Substitutions in a nanobody directed at a DUF2325 domain-containing protein

The surface covered by the nanobody lay on a DUF2325 domain-containing protein from Sandaracinus amylolyticus. It took in the end of a helix, the loop and strand that follow it, a neighboring strand, and the two ends of the target chain. All structures and binding effects described here were computed, and none was measured.

Target sequence: MRLALIGGISRSADTYRKLAGDMGHALEVHDGEVGGRGSVGLRSVIARADVVLVLTDVNSHGAVGIARREAREAGKPAVLLRRCGLARLRALLETL

Starting nanobody sequence: EVQLVESGGGLVQAGGSLRLSCVASGISISNDNMAWYRQPPGNERDWVATIFPRGAIYADSVKGRFTVSRDNAKNTLYLQMNSLEPEDTATYYCWDLPNRIWGQGTLVTVSS

Folding the sequences together gives this model.
Amino acid sequence: MRLALIGGISRSADTYRKLAGDMGHALEVHDGEVGGRGSVGLRSVIARADVVLVLTDVNSHGAVGIARREAREAGKPAVLLRRCGLARLRALLETL
Amino acid sequence: EVQLVESGGGLVQAGGSLRLSCVASGISISNDNMAWYRQPPGNERDWVATIFPRGAIYADSVKGRFTVSRDNAKNTLYLQMNSLEPEDTATYYCWDLPNRIWGQGTLVTVSS
């Protein structure tokens, strides 16, 4: 499956992508920026995903709201998480 | 023609239970990603639960109370709803993601 992680920290993104890839999934990361040009990519990332993970600790309340609305309009599950470490990502991926 | 038809909604007191059904025709739903959504009166449609071929995920508001399942022999998706609360009042829709098909909805009313 394809997962979208909204609000992921880019310096760790390759580690998260590798974990998902090793388990037979694909992870796309979006930084959660919705001002200016940032929102152009968010809708596309959500549209490609089967599951959307929205990190609430690193996103603005507005960005969380936009991600939830876009996921709802696309018919995609939006899982809200305060944070998502590698152990939590692995546990989620095991349920898919 | 491809259709999803929900049933099992009704009026129930808080603390009660209901099981919703979504019967598919014209397609096989085996191994599809399928979901339940709900639309409370005057509000937007909210995600409730999604079933994958090997597992399921739930919105925080229903986790532990609702269970999504399917019966491939009957081509039917289920939502078991326990410990119902007035805030669960909504029209419930099933959704087949690969084919992008909504059902017509079934109304659940939870009274206090």
């Amino acid at each position: 499956m394809r997962l979208a992680l909204i609000g992921g920290i880019s310096r760790s993104a390759d580690t998260y992508r590798k974990l998902a890839g090793d388990m037979g999934h694909a992870l796309e990361v979006h930084d959660g920026e919705v001002g200016g040009r940032g929102s152009v990519g968010l809708r596309s990332v959500i549209a490609r995903a089967d599951v959307v993970l929205v990190l609430t600790d690193v996103n603005s309340h507005g960005a969380v709201g936009i991600a939830r609305r876009e996921a709802r309009e696309a018919g995609k599950p939006a899982v809200l998480l305060r944070r998502c470490g590698l152990a939590r990502l692995r546990a989620l991926l095991e349920t898919l | 023609e491809v259709q999803l038809v929900e049933s099992g909604g009704g009026l129930v007191q808080a603390g009660g239970s209901l099981r919703l059904s979504c019967v598919a025709s014209g397609i096989s739903i085996s191994n599809d990603n399928m979901a339940w959504y709900r639309q409370p009166p005057g509000n937007e449609r909210d995600w409730v639960a999604t079933i994958f071929p090997r597992g399921a995920i739930y919105a925080d508001s229903v986790k532990g109370r609702f269970t999504v399942s399917r019966d491939n022999a009957k081509n039917t998706l289920y939502l078991q709803m326990n410990s119902l609360e007035p805030e669960d009042t909504a029209t419930y829709y099933c959704w087949d993601l690969p084919n992008r098909i909504w059902g017509q909805g079934t109304l659940v009313t939870v009274s206090s």

Residues were numbered sequentially along each chain, not by an antibody numbering scheme. In the starting design, framework Tyr37 and CDR3 Trp95 hydrogen-bonded to the backbone of the target loop around Gly75, and framework Glu44 formed a salt bridge with target Arg72. Framework Trp47 and CDR2 covered a largely nonpolar patch made up of target Met1, Val51, Pro77, Val79 and Leu96. Each design was made from, and compared with, the best design so far.

The first design was A56Y/L97Y. Binder Ala56, in CDR2, had grazed target Thr95, and Leu97, in CDR3, had rested against target Lys76. Carrying both tyrosines, the nanobody was predicted to bind more weakly than the starting design. It could not be placed reliably on the target. Either ring may have been too bulky, but their effects were not separated.

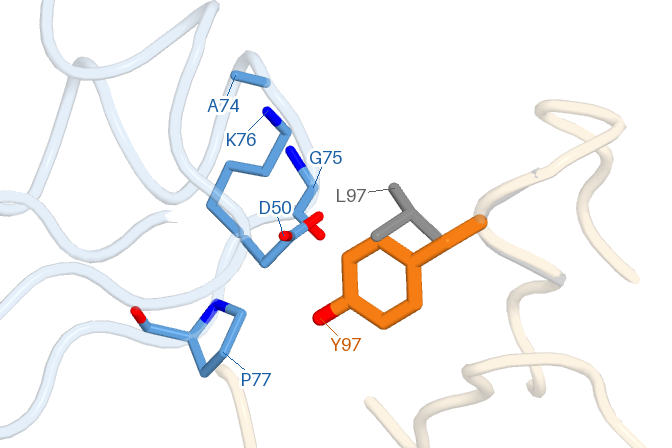
L97Y overlaid on the earlier pose near target Gly75 and Lys76, with the old side chain in gray, the new one in orange and target residues in blue. Each close-up shows one of several predicted models, with close polar atoms joined by dashes; the text counts only contacts that most of the models share.

F52S replaced a CDR2 ring that had lain against target Met1, Val51 and Leu96. In terms of predicted binding, this design was inferior to the starting one. No dependable pose emerged, probably because a small, polar serine could not cover these hydrophobic side chains.

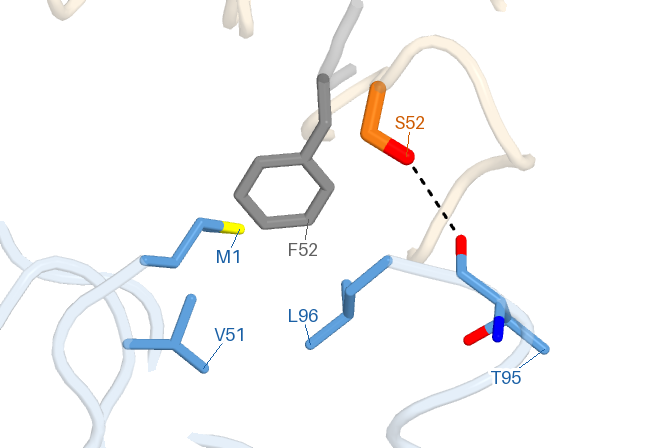
F52S with target Met1, Val51 and Leu96.

I57V shortened a CDR2 side chain that had contacted target Val51 and Pro77. The computed effect on binding was a large reduction, and the position of the nanobody became uncertain. The contacts did not explain so large a response to the loss of one methyl group.

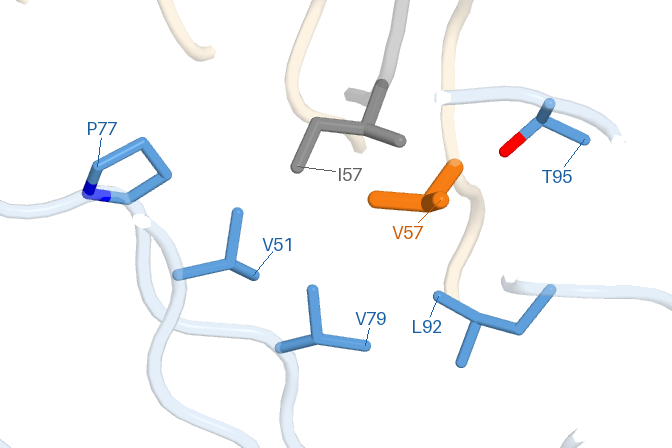
I57V with target Val51, Pro77 and Val79.

W95H altered the CDR3 tryptophan that had lain over target Gly75 and hydrogen-bonded to its backbone. The substitution produced weaker modelled binding, with no well-defined complex. Histidine can also donate a hydrogen bond, but its smaller ring may have lacked the reach and surface of the indole.

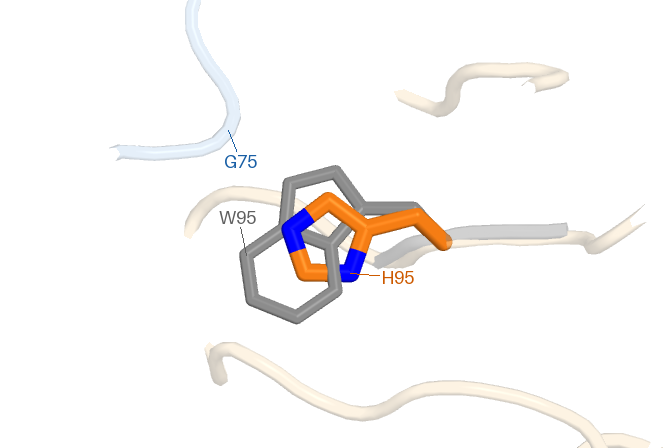
W95H overlaid on the earlier pose beside target Gly75.

I57Y put an aromatic ring where binder Ile57 had met target Val51 and Pro77. Predicted affinity was reduced, and the binding mode was unresolved. A long, rigid tyrosine may have fitted poorly in a space that had held a compact, branched side chain.

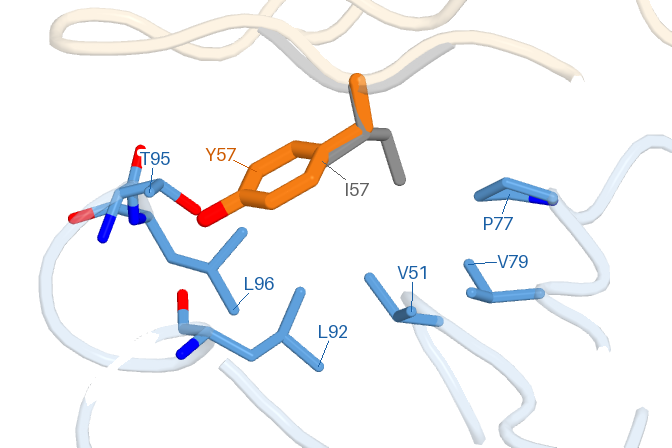
I57Y overlaid on the earlier pose near target Val51, Pro77 and Val79.

L97E introduced an acid in place of the CDR3 leucine that had leaned on target Lys76. The substitution was computed to be strongly stabilizing for binding, and this became the best design so far. Glu97 formed a salt bridge with Lys76, and binder Arg100 gained a hydrogen bond to the backbone of target Ala74. Leucine could offer the lysine only nonpolar contact, so pairing with its charge probably helped to anchor CDR3.

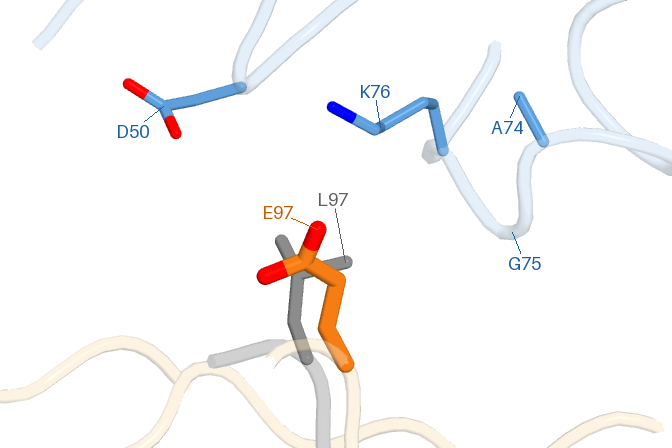
L97E with target Asp50, Ala74 and Lys76.

R54K/I57V was then made with Glu97 in place. In CDR2, Arg54 had brushed target Thr95 and Leu96, and Ile57 had contacted Val51 and Pro77. With this pair, the nanobody was expected to bind about as well as the best design so far, and the pair was not kept. Lys54 remained in marginal contact, while Val57 lay against target Pro77 and Val79. Valine therefore appeared tolerable here, perhaps because CDR3 now held the complex more securely.

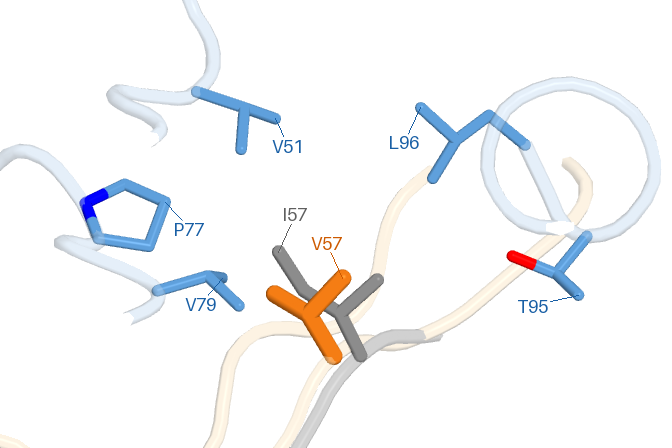
I57V with target Val51, Pro77 and Val79.

N33P/R54K changed two peripheral residues: CDR1 Asn33, which had only just reached target Asp50, and Arg54, at the edge of target Thr95 and Leu96. For predicted binding, the design fell below the best design so far. Pro33 made no consistent contact with the target, and Lys54 only skimmed Leu96. Neither gained a useful interaction, although the small contact losses did not clearly account for the decline.

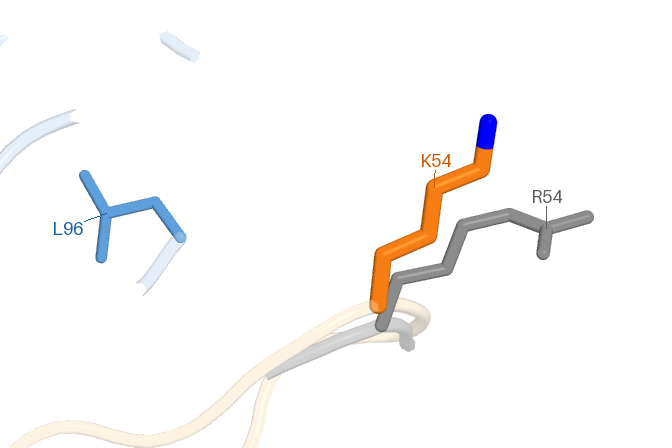
R54K beside target Leu96.

I57V/E97Q altered both the isoleucine on target Val51 and Pro77 and the glutamate paired with target Lys76. The modelled effect was an improvement, making this the best design so far. Val57 sat against target Val79, and Gln97 hydrogen-bonded to the backbone of target Asp50. In CDR2, Arg54 gained a hydrogen bond to the backbone of target Leu96, and Gly55 formed a main-chain hydrogen bond with target Thr95. The salt bridge was thus dispensable. An amide can donate a hydrogen bond where a carboxylate cannot, and valine may have let CDR2 settle closer, but neither substitution could be credited alone.

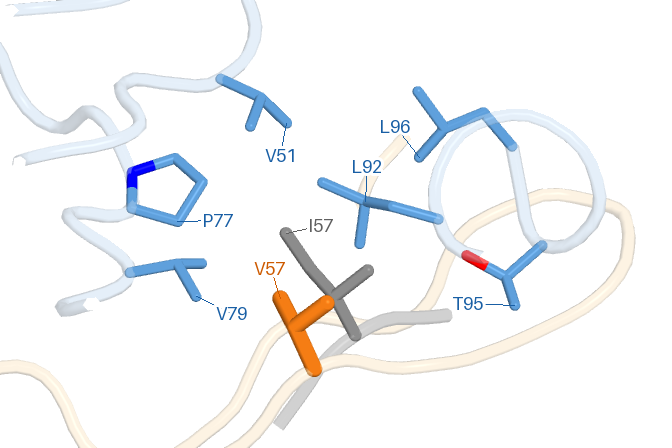
I57V with target Pro77, Val79, Thr95 and Leu96.

R100P removed the CDR3 arginine that had hydrogen-bonded to the backbone of target Ala74. The result was much weaker predicted binding, and no credible arrangement of the two proteins was found. Proline has no hydrogen-bond donor to offer this helix end, and its ring may also have distorted CDR3.

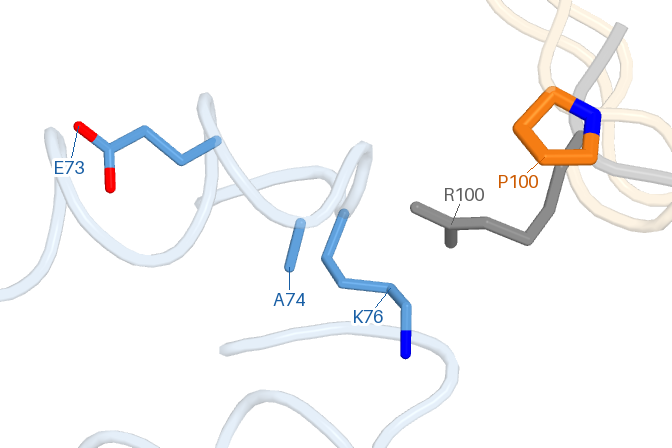
R100P with target Glu73, Ala74 and Lys76.

G55H/V57Y enlarged two CDR2 residues. Gly55 had bonded through its main chain to target Thr95, and Val57 had touched target Val79. Computed affinity fell sharply, and the complex was poorly defined. Tyrosine at position 57 had already been unfavorable on its own, and histidine may additionally have obstructed the close backbone approach that glycine allowed.

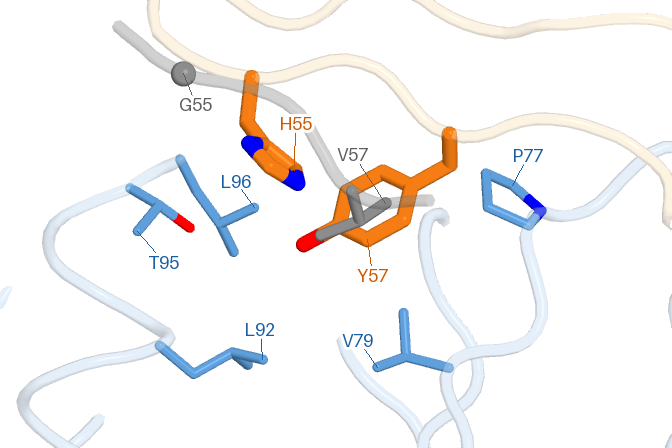
V57Y and G55H with target Val79, Leu92 and Thr95.

N33Y/T50R replaced Asn33, in light contact with target Met1 and Asp50, and CDR2 Thr50, which had rested on target Pro77. The pair was predicted to be strongly destabilizing for binding and gave no trustworthy pose. Arginine may have brought too much length and charge to the nonpolar proline, though crowding by the tyrosine was also possible.

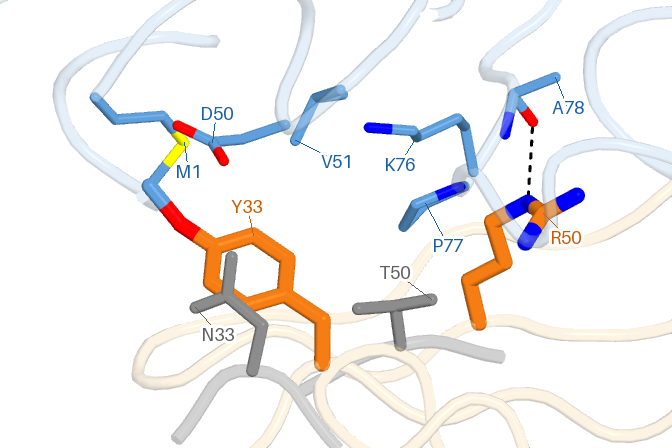
T50R and N33Y with target Met1, Asp50 and Pro77.

N33P/R54K was next tested with Val57 and Gln97 present. Here Asn33 had grazed target Met1 and Asp50, and Arg54 had hydrogen-bonded to the backbone of target Leu96. Carrying the pair, the nanobody was predicted to be a stronger binder, and it became the best design so far. Pro33 lay against Met1, while Lys54 contacted target Thr95 and Leu96 and formed a main-chain hydrogen bond with Thr95. Binder Pro53 gained contact with Met1 and Leu96 as Phe52 lost Met1. The same pair had been unfavorable earlier, which suggested that its benefit depended on CDR2 already sitting close to the target's C-terminus.

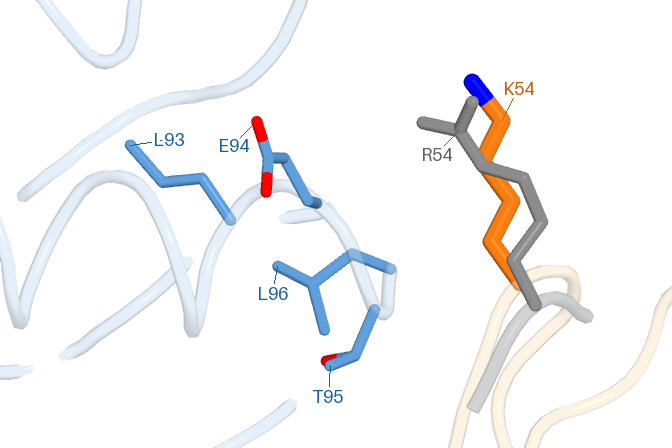
R54K with target Glu94, Thr95 and Leu96.

V57G deleted the binder side chain that had met target Val79. In modelled binding, this design was far inferior to the best design so far, and its placement was unreliable. Glycine probably left a gap over the hydrophobic strand and made this part of CDR2 more flexible.

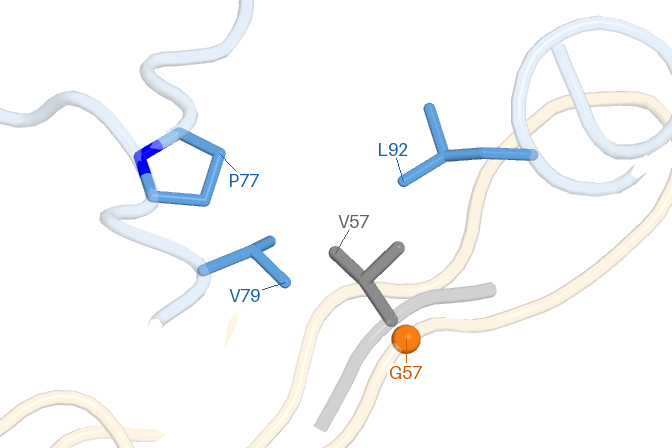
V57G with target Pro77, Val79 and Leu92.

K54H/Q97K changed Lys54, which had lain along target Thr95 and Leu96, and Gln97, which had bonded to the backbone of target Asp50 and touched Lys76. The predicted effect was a large reduction in binding, with no settled pose. A lysine at position 97 may have been repelled by target Lys76, but the histidine could also have disturbed the fit of CDR2.

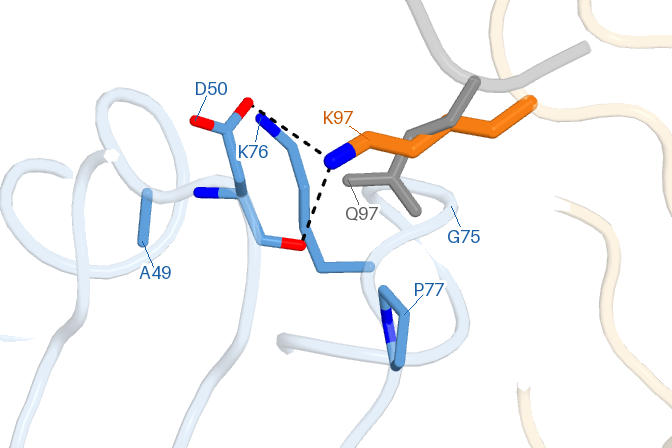
Q97K with target Asp50, Gly75 and Lys76.

P53N/G55R altered the CDR2 turn, where Pro53 had contacted target Met1 and Leu96 and Gly55 had hydrogen-bonded to target Thr95. The pair produced far weaker computed binding, and the nanobody could not be located with any certainty. Proline and glycine often set the shape of a turn, so either replacement may have deformed it, and asparagine was also a poor match for the nonpolar partners.

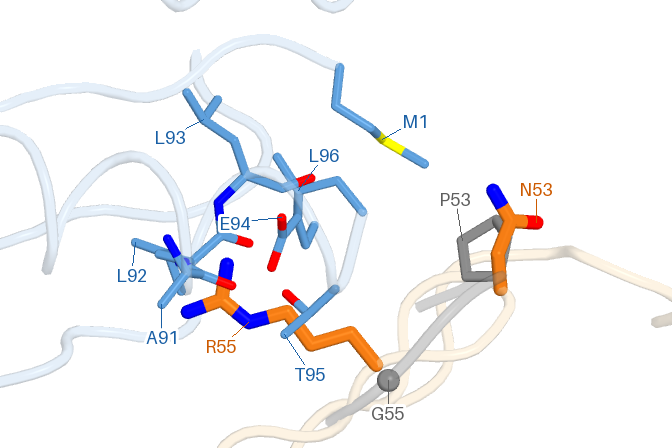
P53N and G55R overlaid on the earlier pose near target Met1, Thr95 and Leu96.

T50A/R100M trimmed the threonine on target Pro77 and replaced the arginine bonded to the backbone of target Ala74. Expected affinity was greatly reduced, and no convincing complex was obtained. Methionine, like proline, lacks arginine's hydrogen-bond donors, while alanine would cover less of Pro77. Either loss could have been responsible.

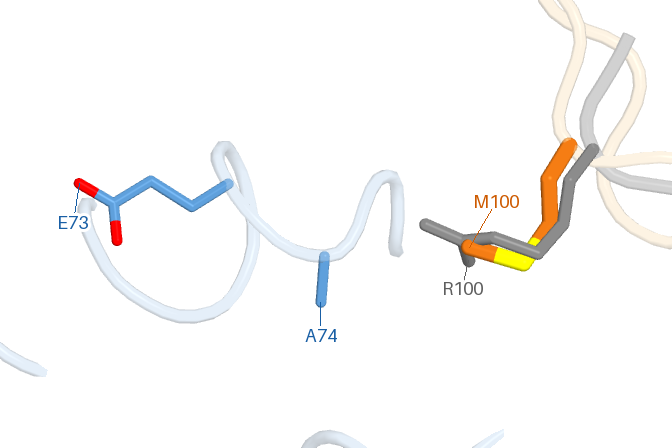
R100M with target Glu73 and Ala74.

The best design overall carried N33P/R54K/I57V/L97Q relative to the start. It was predicted to bind far better than the starting nanobody, and its interface was modelled with confidence.

Final nanobody sequence: EVQLVESGGGLVQAGGSLRLSCVASGISISNDPMAWYRQPPGNERDWVATIFPKGAVYADSVKGRFTVSRDNAKNTLYLQMNSLEPEDTATYYCWDQPNRIWGQGTLVTVSS

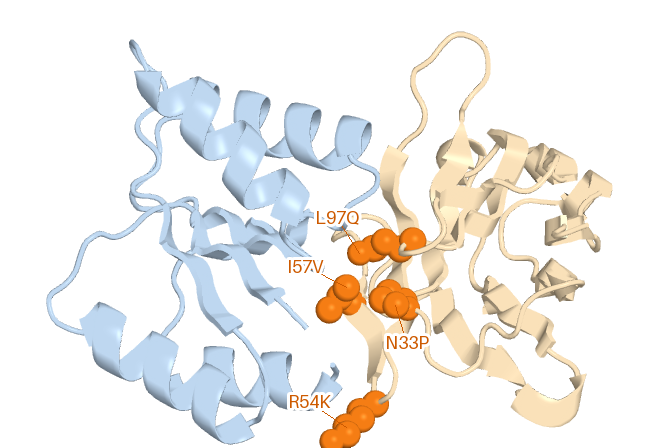
The final complex, with the target in pale blue, the nanobody in pale orange and the side chains that differ from the start as orange spheres.

Taken together, the predictions favored a binder that supplied hydrogen bonds to exposed target backbone. Binder Tyr37 and Trp95 did so at target Gly75, Arg100 at Ala74 and Gln97 at Asp50, with Glu44 adding a salt bridge to Arg72. Tyr37 and Glu44 were never varied. Position 97, beside target Lys76, was best served by glutamine or glutamate, and the clearest gain from a single substitution came from making it polar.

On the nonpolar patch, the predictions favored closely fitted side chains: Trp47 (also untested) and Thr50 on target Pro77, aromatic Phe52 on Val51 and Leu96, and a compact, branched residue at position 57, with valine suitable only in designs that had a polar residue at 97. Pro53 and Gly55 appeared to hold the CDR2 turn against the target's termini, and Pro33 with Lys54 helped only once Val57 and Gln97 were present. The predictions argued against shrinking Phe52 or Trp95, placing glycine or tyrosine at 57, and removing Arg100. On the less direct evidence of paired substitutions, they also disfavored bulk at 55, replacement of Thr50 or Pro53, and a positive charge facing target Lys76.